The binder covered a largely helical surface of an XRE family transcriptional regulator from Eubacterium, where hydrophobic side chains lay among charged ones and alongside loop segments. The binder was a nanobody (VHH), which met this surface with its three complementarity-determining regions (CDRs) and part of its framework. All structures and binding effects described here were predicted by computation, and none was measured.

Target sequence, possibly a single domain of the protein: MFYYNIKESGKRIKELRKAKGLTQEKLSEKIGISCQGLKMIECGINGARIDTFVYLAEVLDTTIDYLVLGRSCMVIDDE

Starting nanobody: QVQLQESGGGLVQAGGSLRLSCAASGNIYSILSMGWYRQAPGKEREFVAAIFRKGSTNYADSVKGRFTISRDNAKNTVYLQMNSLKPEDTAVYYCASIAELYWGQGTQVTVSS

Predicted complex (target, then binder):
């Protein structure tokens, strides 16, 4: 069952940011929030707003569905 | 759930090349972001390369220009082409689903001088 787990969502954001080679300062600048705000989101103290997830998905080259729920899309073309 | 299986490691002379493969299996779904990490004895696991949903890539500075990550979506397989190998590249190489941190079992790469 998928649900918004703010700690797991924050972990996904952190790991994708690191794999993109972005600092918290650079990512927060790109998505229009404070660096402290991003730190609180990544460590799972605060949830992110929906508009923040939109920017995060775009910058991190992923989907809102994945960031929020951990769901991956199927890429099987034989269906 | 996705299972990851690395292959392609081995012993190679400095200046040589290897191509690592990472096959995803199980209930097959798109893995949006995949990466390669490596761990040398006595060191922490370090980032090597990543490929993201739309095909953008990122590399550690130590491997830029020598390693290339690519993906075959039809086979759910990610590759790491490693050229101009150096003894410093010796490590166990792990394939990973980046955000979920699912890891394969690793494949040993040994580069002799």
């Amino acid at each position: 069952m998928f649900y918004y787990n703010i700690k797991e969502s924050g972990k996904r954001i952190k790991e994708l940011r690191k794999a993109k080679g972005l600092t918290q300062e650079k990512l927060s600048e790109k998505i229009g929030i404070s660096c402290q705000g991003l730190k609180m989101i990544e460590c799972g103290i605060n949830g992110a707003r929906i508009d923040t997830f939109v920017y995060l998905a775009e910058v991190l080259d992923t989907t809102i569905d994945y960031l929020v729920l951990g769901r991956s899309c199927m890429v099987i073309d034989d269906e | 759930q996705v299972q990851l299986q690395e292959s392609g490691g081995g012993l190679v002379q400095a200046g040589g090349s290897l191509r690592l493969s990472c096959a995803a299996s199980g209930n097959i779904y798109s893995i949006l972001s995949m990466g390669w990490y490596r761990q040398a004895p006595g060191k922490e696991r370090e980032f090597v390369a990543a490929i993201f949903r739309k095909g953008s890539t990122n590399y550690a500075d130590s491997v830029k220009g020598r390693f290339t990550i690519s993906r075959d979506n039809a086979k759910n397989t990610v590759y790491l082409q490693m050229n101009s190998l150096k003894p410093e590249d010796t490590a166990v190489y792990y394939c990973a689903s980046i955000a979920e941190l699912y890891w394969g079992q690793g494949t040993q790469v040994t580069v002799s001088s």

Numbering ran sequentially along each chain and followed no antibody scheme. At the start, binder Phe52 in CDR2 rested against target Leu16, Ala19, Lys20 and Asp61, while its neighbours Arg53, Lys54, Ser56 and Asn58 supplied hydrogen bonds. Binder Phe47 and Ile98 covered target Ala19, and binder Leu32, Ala99 and Glu100 gathered around target Tyr66. Each mutant was made from, and compared with, the best design so far.

## Mutant 1

Ser30Tyr/Asn58Tyr came out behind the starting design in the prediction and was dropped. Binder Ser30 in CDR1 had only grazed target Ser72, whereas Asn58 had hydrogen-bonded to the backbone of target Ala19. Loss of that bond was a plausible cause, but the mutant could not be placed reliably and the two effects were not separable.

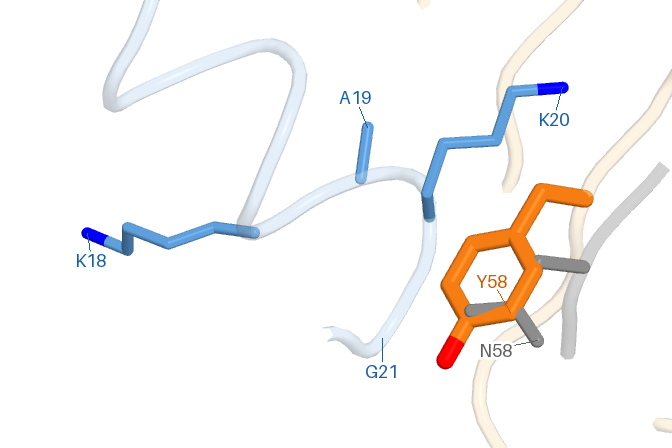
Asn58Tyr, with the old side chain in gray, the new one in orange and target Lys18, Ala19, Lys20 and Gly21 in blue. These views use one predicted model apiece and draw its polar contacts as dashes; the discussion ignores those that don't recur across predictions.

## Mutant 2

Ile98Lys, in CDR3, scored below the starting design. The isoleucine had made a nonpolar contact with target Ala19. No dependable structure emerged with lysine, whose charge was probably costly to bury against a methyl group.

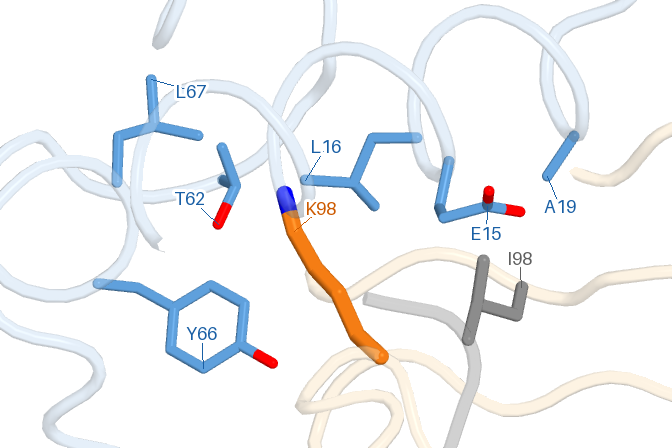
Ile98Lys laid onto the earlier design's pose, near target Glu15, Leu16, Ala19 and Tyr66.

## Mutant 3

Arg53His, in CDR2, scored about level with the starting design and was not kept. Histidine retained the backbone-to-backbone hydrogen bond with target Asp61 and the contact with Thr63, but lost arginine's packing against Asp61 and Thr62. A new bond from the backbone of binder Gly55 to target Asp61 may have compensated.

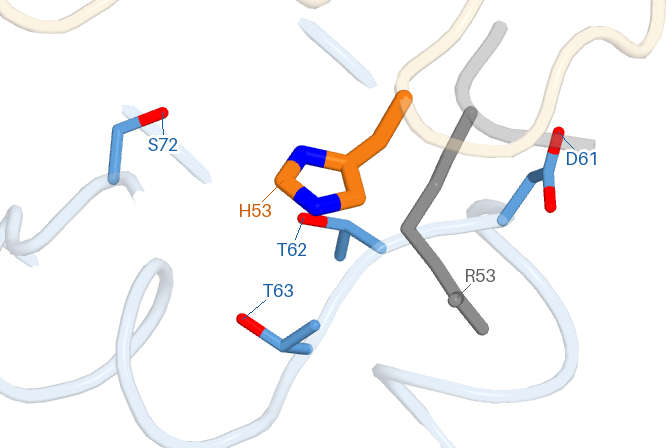
Arg53His beside target Asp61, Thr62 and Thr63.

## Mutant 4

The prediction put Phe52Leu/Ser97His behind the starting design. Binder Phe52 had spanned target Leu16, Ala19, Lys20 and Asp61, while Ser97 in CDR3 had just brushed target Tyr66. The mutant's placement was uncertain. Leucine may have covered the patch less fully, or histidine may have crowded the tyrosine.

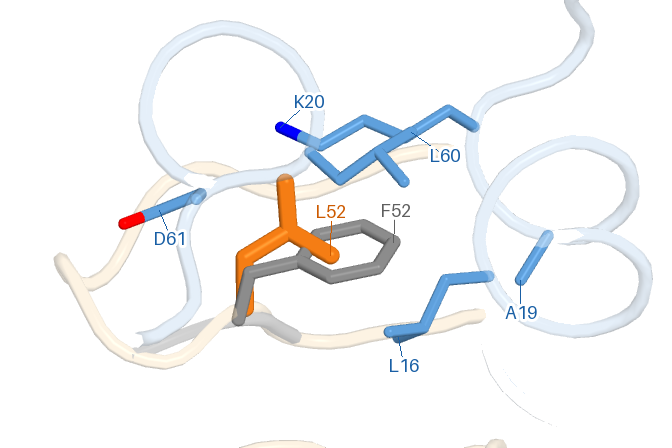
Phe52Leu laid onto the earlier design's pose, among target Leu16, Ala19, Lys20 and Asp61.

## Mutant 5

With Ala99Trp in CDR3, the nanobody scored below the starting design. The alanine had nestled against target Arg12, Leu16 and Tyr66. An indole ring was probably too large for that space, although no trustworthy model was available to confirm it.

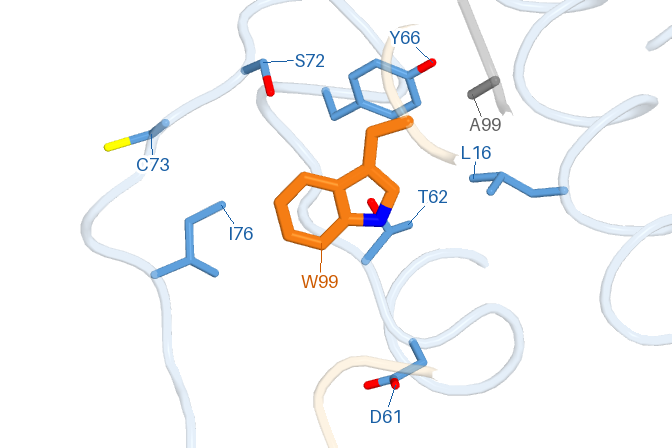
Ala99Trp with target Leu16, Thr62, Tyr66 and neighbouring residues.

## Mutant 6

Ser97Asp, in CDR3, came out ahead in the prediction and became the best design so far. Where serine had scarcely reached target Tyr66, aspartate hydrogen-bonded to it and formed a salt bridge with target Arg71. That arginine also gained contacts with binder Val2 and Glu100, the latter bonding to its backbone. The short carboxylate apparently suited a site offering both a hydroxyl donor and a positive charge.

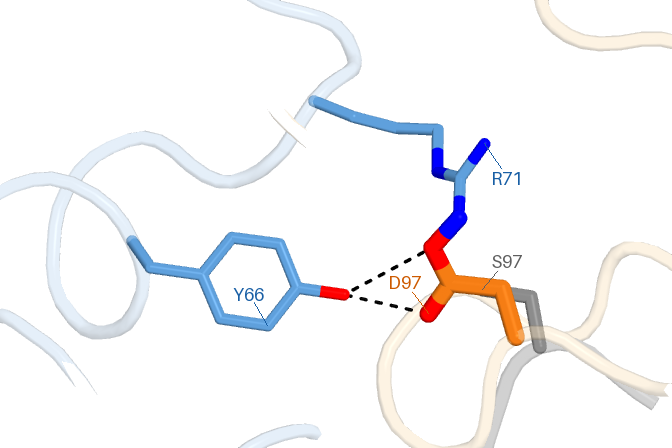
Ser97Asp beside target Tyr66 and Arg71.

## Mutant 7

Phe52Asp/Ala99Glu scored far below the Ser97Asp design. Both original binder residues had lain against target Leu16, and both replacements introduced a negative charge. Burying those charges, with position 52 also next to target Asp61, was likely unfavorable. Without a reliable structure or single replacements, neither could be blamed alone.

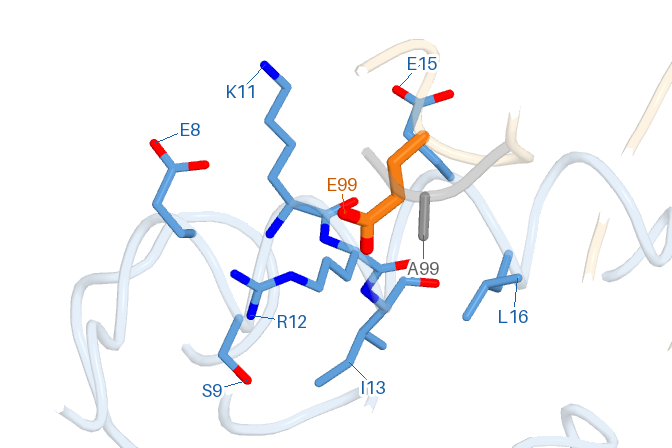
Ala99Glu laid onto the earlier design's pose, near target Arg12, Glu15 and Leu16.

## Mutant 8

Ser56Tyr, in CDR2, fell far behind the Ser97Asp design in the prediction. The serine had hydrogen-bonded to target Lys20 and Asp61. The mutant's binding mode was unresolved, but tyrosine carries its hydroxyl much farther from the backbone and presumably could not reproduce that compact arrangement.

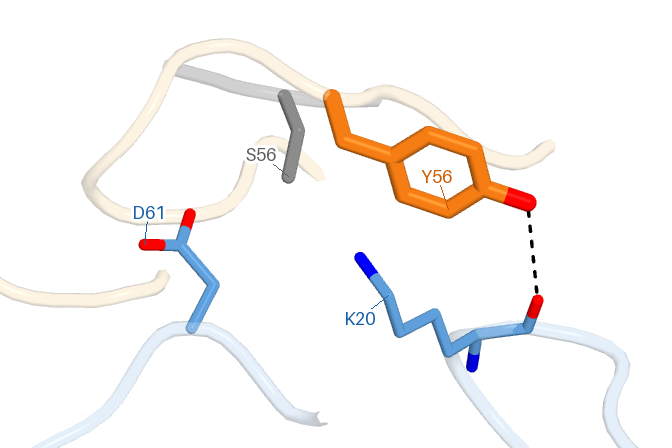
Ser56Tyr with target Lys20 and Asp61.

## Mutant 9

Asn58Val, in CDR2, scored far below the best design so far. Asparagine had bonded to the backbone of target Ala19 and leaned against Lys20, and a valine side chain cannot form hydrogen bonds. Although no dependable complex was obtained, the result suggested that the amide mattered, in line with mutant 1.

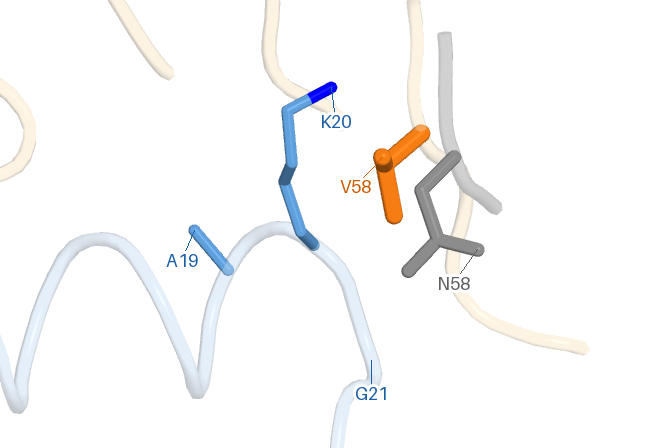
Asn58Val with target Ala19, Lys20 and Gly21.

## Mutant 10

Tyr29Thr/Ser56Ala came out far behind in the prediction. Binder Tyr29 in CDR1 had made no consistent contact, whereas the Ser56 hydroxyl had linked target Lys20 and Asp61. Removal of that hydroxyl was thus the likelier cause, although the replacements were tested together and the mutant's position on the target was unclear.

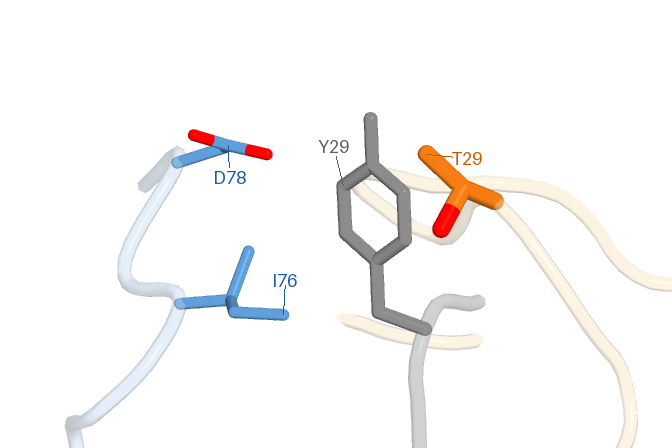
Tyr29Thr laid onto the earlier design's pose, with target Ile76 and Asp78.

## Mutant 11

Ile31Asn/Ser33Pro, both in CDR1, scored far above the Ser97Asp design, and the pair was carried forward with Asp97. Binder position 31 had no stable contact before or after. Ser33 had only skimmed target Leu16 and Asp61, but proline settled against Leu16, Thr62 and Tyr66. Elsewhere, binder Phe52 lost contact with target Leu16, and binder Tyr102 with target Arg71. The proline ring plausibly filled a partly hydrophobic gap and stiffened the loop, although a contribution from Asn31 could not be excluded.

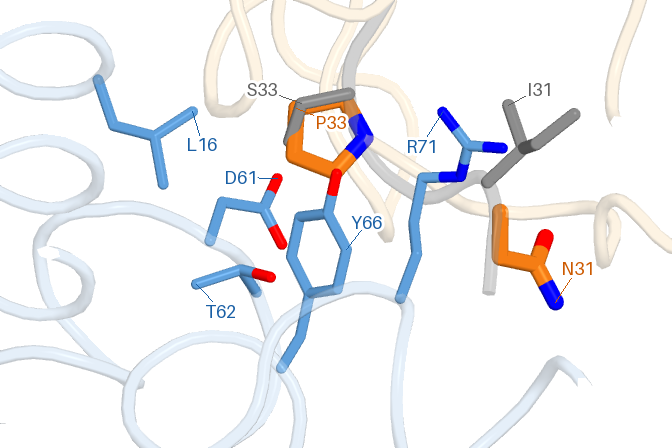
Ile31Asn/Ser33Pro with target Leu16, Asp61, Thr62, Tyr66 and Arg71.

## Mutant 12

The prediction placed Phe52Trp far behind the new best design. The phenyl ring had fitted against target Ala19, Lys20 and Asp61, and the tryptophan mutant found no well-defined position. Aromatic character alone seemed insufficient, so size and shape probably mattered too.

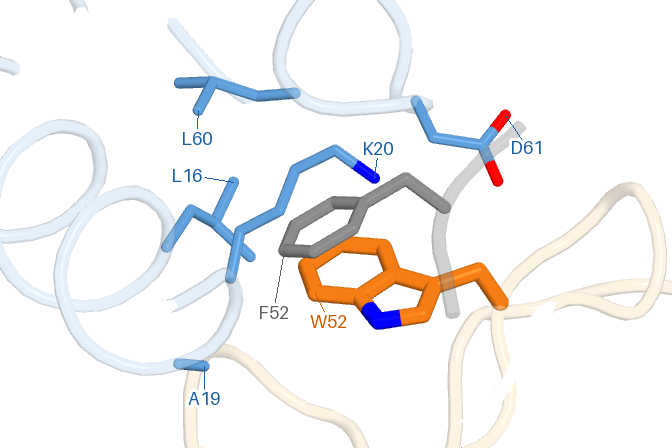
Phe52Trp among target Leu16, Ala19, Lys20 and Asp61.

## Mutant 13

Lys54Asn, in CDR2, scored below the best design so far. In that design, lysine formed a salt bridge with target Glu58, lay against Asp61 and bonded to it through its own backbone. Asparagine kept only a glancing contact with Asp61. Packing of binder Pro33 against target Thr62 and of binder Arg53 against Asp61 also disappeared. A long, positive side chain appeared better suited to this acidic edge.

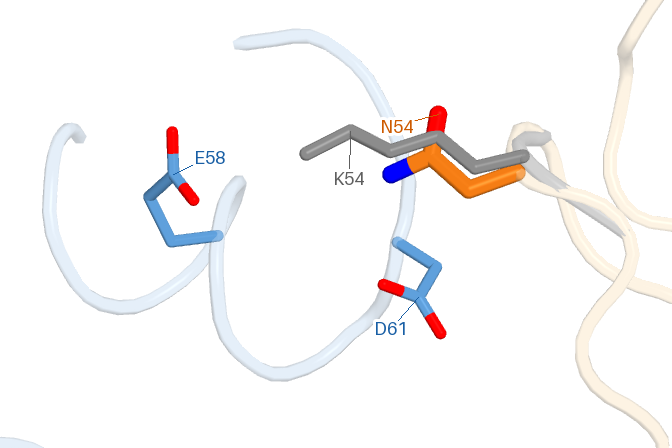
Lys54Asn beside target Glu58 and Asp61.

## Mutant 14

Tyr29Phe, in CDR1, came out about even in the prediction and was not adopted. Phenylalanine rested against target Met74, whereas tyrosine had lacked a regular partner. The added hydrophobic contact brought no evident benefit.

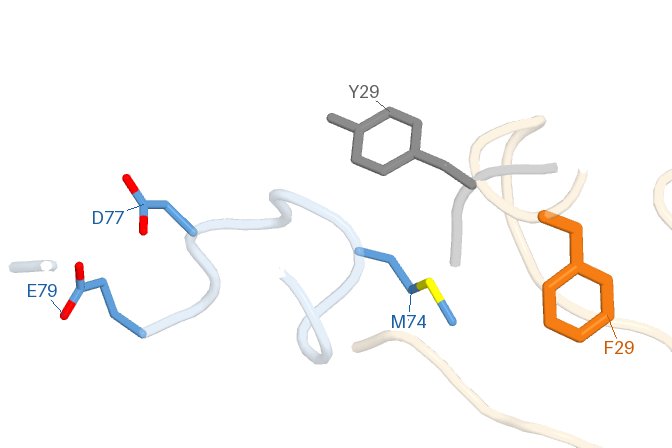
Tyr29Phe with target Met74, Asp77 and Glu79.

## Mutant 15

With Gly55Tyr in CDR2, the nanobody scored below the best design so far. Glycine had lightly touched target Asp61, tyrosine made no lasting contact, and binder Tyr102 regained target Arg71. These contacts did not explain the result; the loop may have needed glycine's backbone freedom.

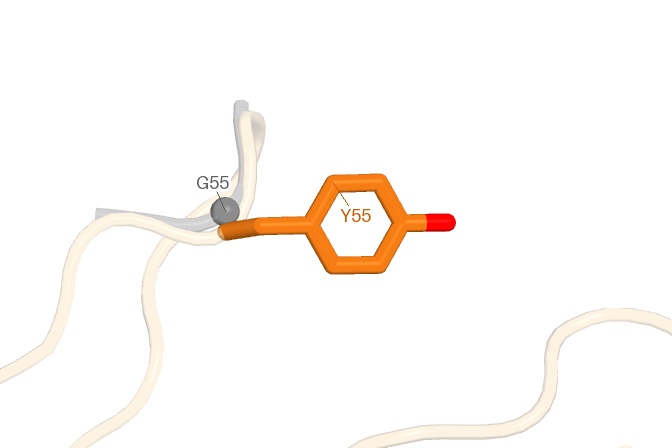
Gly55Tyr, with no target residue close enough to be drawn.

## Mutant 16

Phe52Arg/Ala99Leu ended far behind in the prediction. A flexible cation replaced the ring beside target Ala19, Lys20 and Asp61, and a bulkier side chain replaced the methyl group beside target Arg12 and Tyr66. Either could have spoiled a close fit, but the modelled complex was too uncertain to tell.

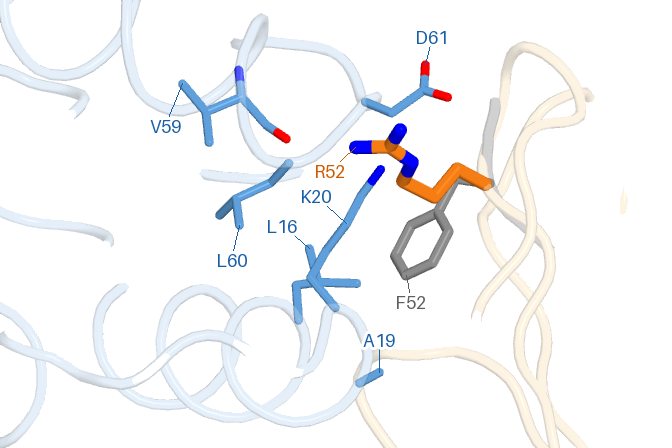
Phe52Arg laid onto the earlier design's pose, near target Leu16, Ala19, Lys20 and Asp61.

## Mutant 17

Glu100Asn, in CDR3, scored above the best design so far and was retained. Glutamate had formed a salt bridge with target Arg12 and a hydrogen bond to the backbone of Arg71. Asparagine instead bonded to target Ser72 and the backbone of Gly70. Binder Val2 gained contact with target Cys73, and binder Asn27 lay against target Met74 with a hydrogen bond between their backbones, while binder Pro33 lost target Thr62. The shorter, neutral amide seemed to let this target loop settle along the nanobody, outweighing the lost salt bridge.

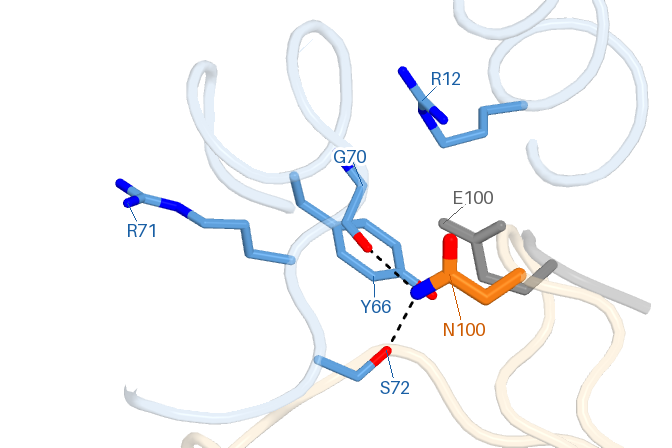
Glu100Asn with target Arg12, Tyr66, Gly70, Arg71 and Ser72.

## Mutant 18

Tyr29Phe/Ser56Asp came out far behind the Glu100Asn design in the prediction. Binder Tyr29 by then lay along target Arg71 through Met74, bonded backbone to backbone with Ser72, and phenylalanine preserved all of this. Binder Asp56 exchanged serine's hydrogen bonds for a salt bridge with target Lys20, but sat close to the negative charge of target Asp61. That repulsion was the likelier cause, especially as Tyr29Phe alone had been neutral in an earlier design.

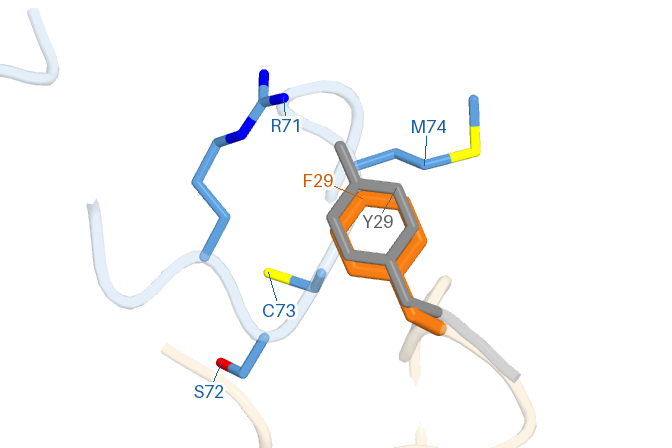
Tyr29Phe alongside target Arg71, Ser72, Cys73 and Met74.

## Mutant 19

Arg53His, this time made in the Glu100Asn design, scored about level with it and was not kept. Histidine preserved the backbone pairing with target Asp61 and the contacts with Asp61, Thr62 and Thr63. Binder His53 and Ser56 gained backbone hydrogen bonds to Asp61, while binder Asp97 stopped packing against target Tyr66. As in mutant 3, the tolerance probably reflected an interaction carried largely by the backbone.

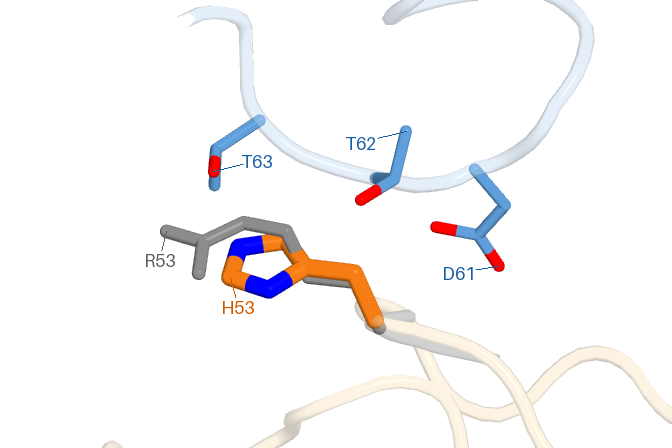
Arg53His next to target Asp61, Thr62 and Thr63.

## Final design and target preferences

The best design overall was mutant 17, which carried Ile31Asn/Ser33Pro/Ser97Asp/Glu100Asn. It came out far ahead of the starting nanobody in the prediction, and its interface was modelled with confidence.

Final sequence: QVQLQESGGGLVQAGGSLRLSCAASGNIYSNLPMGWYRQAPGKEREFVAAIFRKGSTNYADSVKGRFTISRDNAKNTVYLQMNSLKPEDTAVYYCADIANLYWGQGTQVTVSS

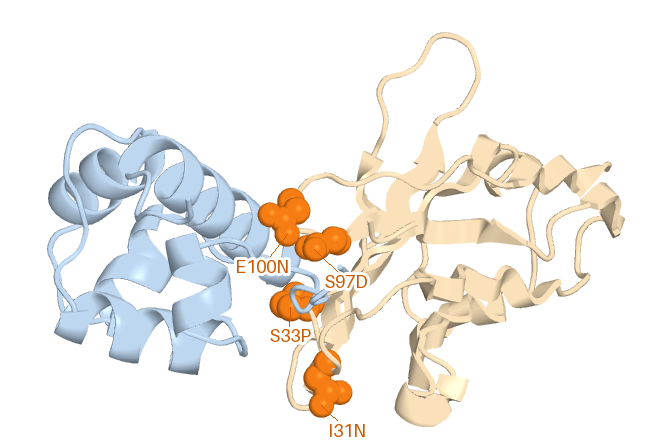
The whole final complex, with the target in pale blue, the binder in pale orange and the side chains that differ from the start as orange spheres.

The predictions favored closely fitting, nonpolar side chains over target Leu16, Ala19 and Tyr66: phenylalanine at binder position 52, isoleucine at 98, alanine at 99 and proline at 33, the last introduced together with Asn31. Around target Lys20 and Asp61, they favored a small hydroxyl at binder position 56, an amide at 58 to reach the Ala19 backbone, glycine at 55 and lysine at 54. Position 53 accepted either arginine or histidine.

Toward the target loop from Gly70 to Met74, short polar side chains did best. In the final model, binder Asp97 hydrogen-bonded to target Tyr66 and Ser72, no longer showing its Arg71 salt bridge, and binder Asn100 bonded to Gly70 and Ser72. Binder Asn27 and Tyr29 paired with the loop's backbone.

The changes to avoid, by the same predictions, were added charge or bulk in the hydrophobic centre, a reshaped side chain at binder position 52, loss of the hydrogen-bonding groups at 56 and 58, and a negative charge beside target Asp61.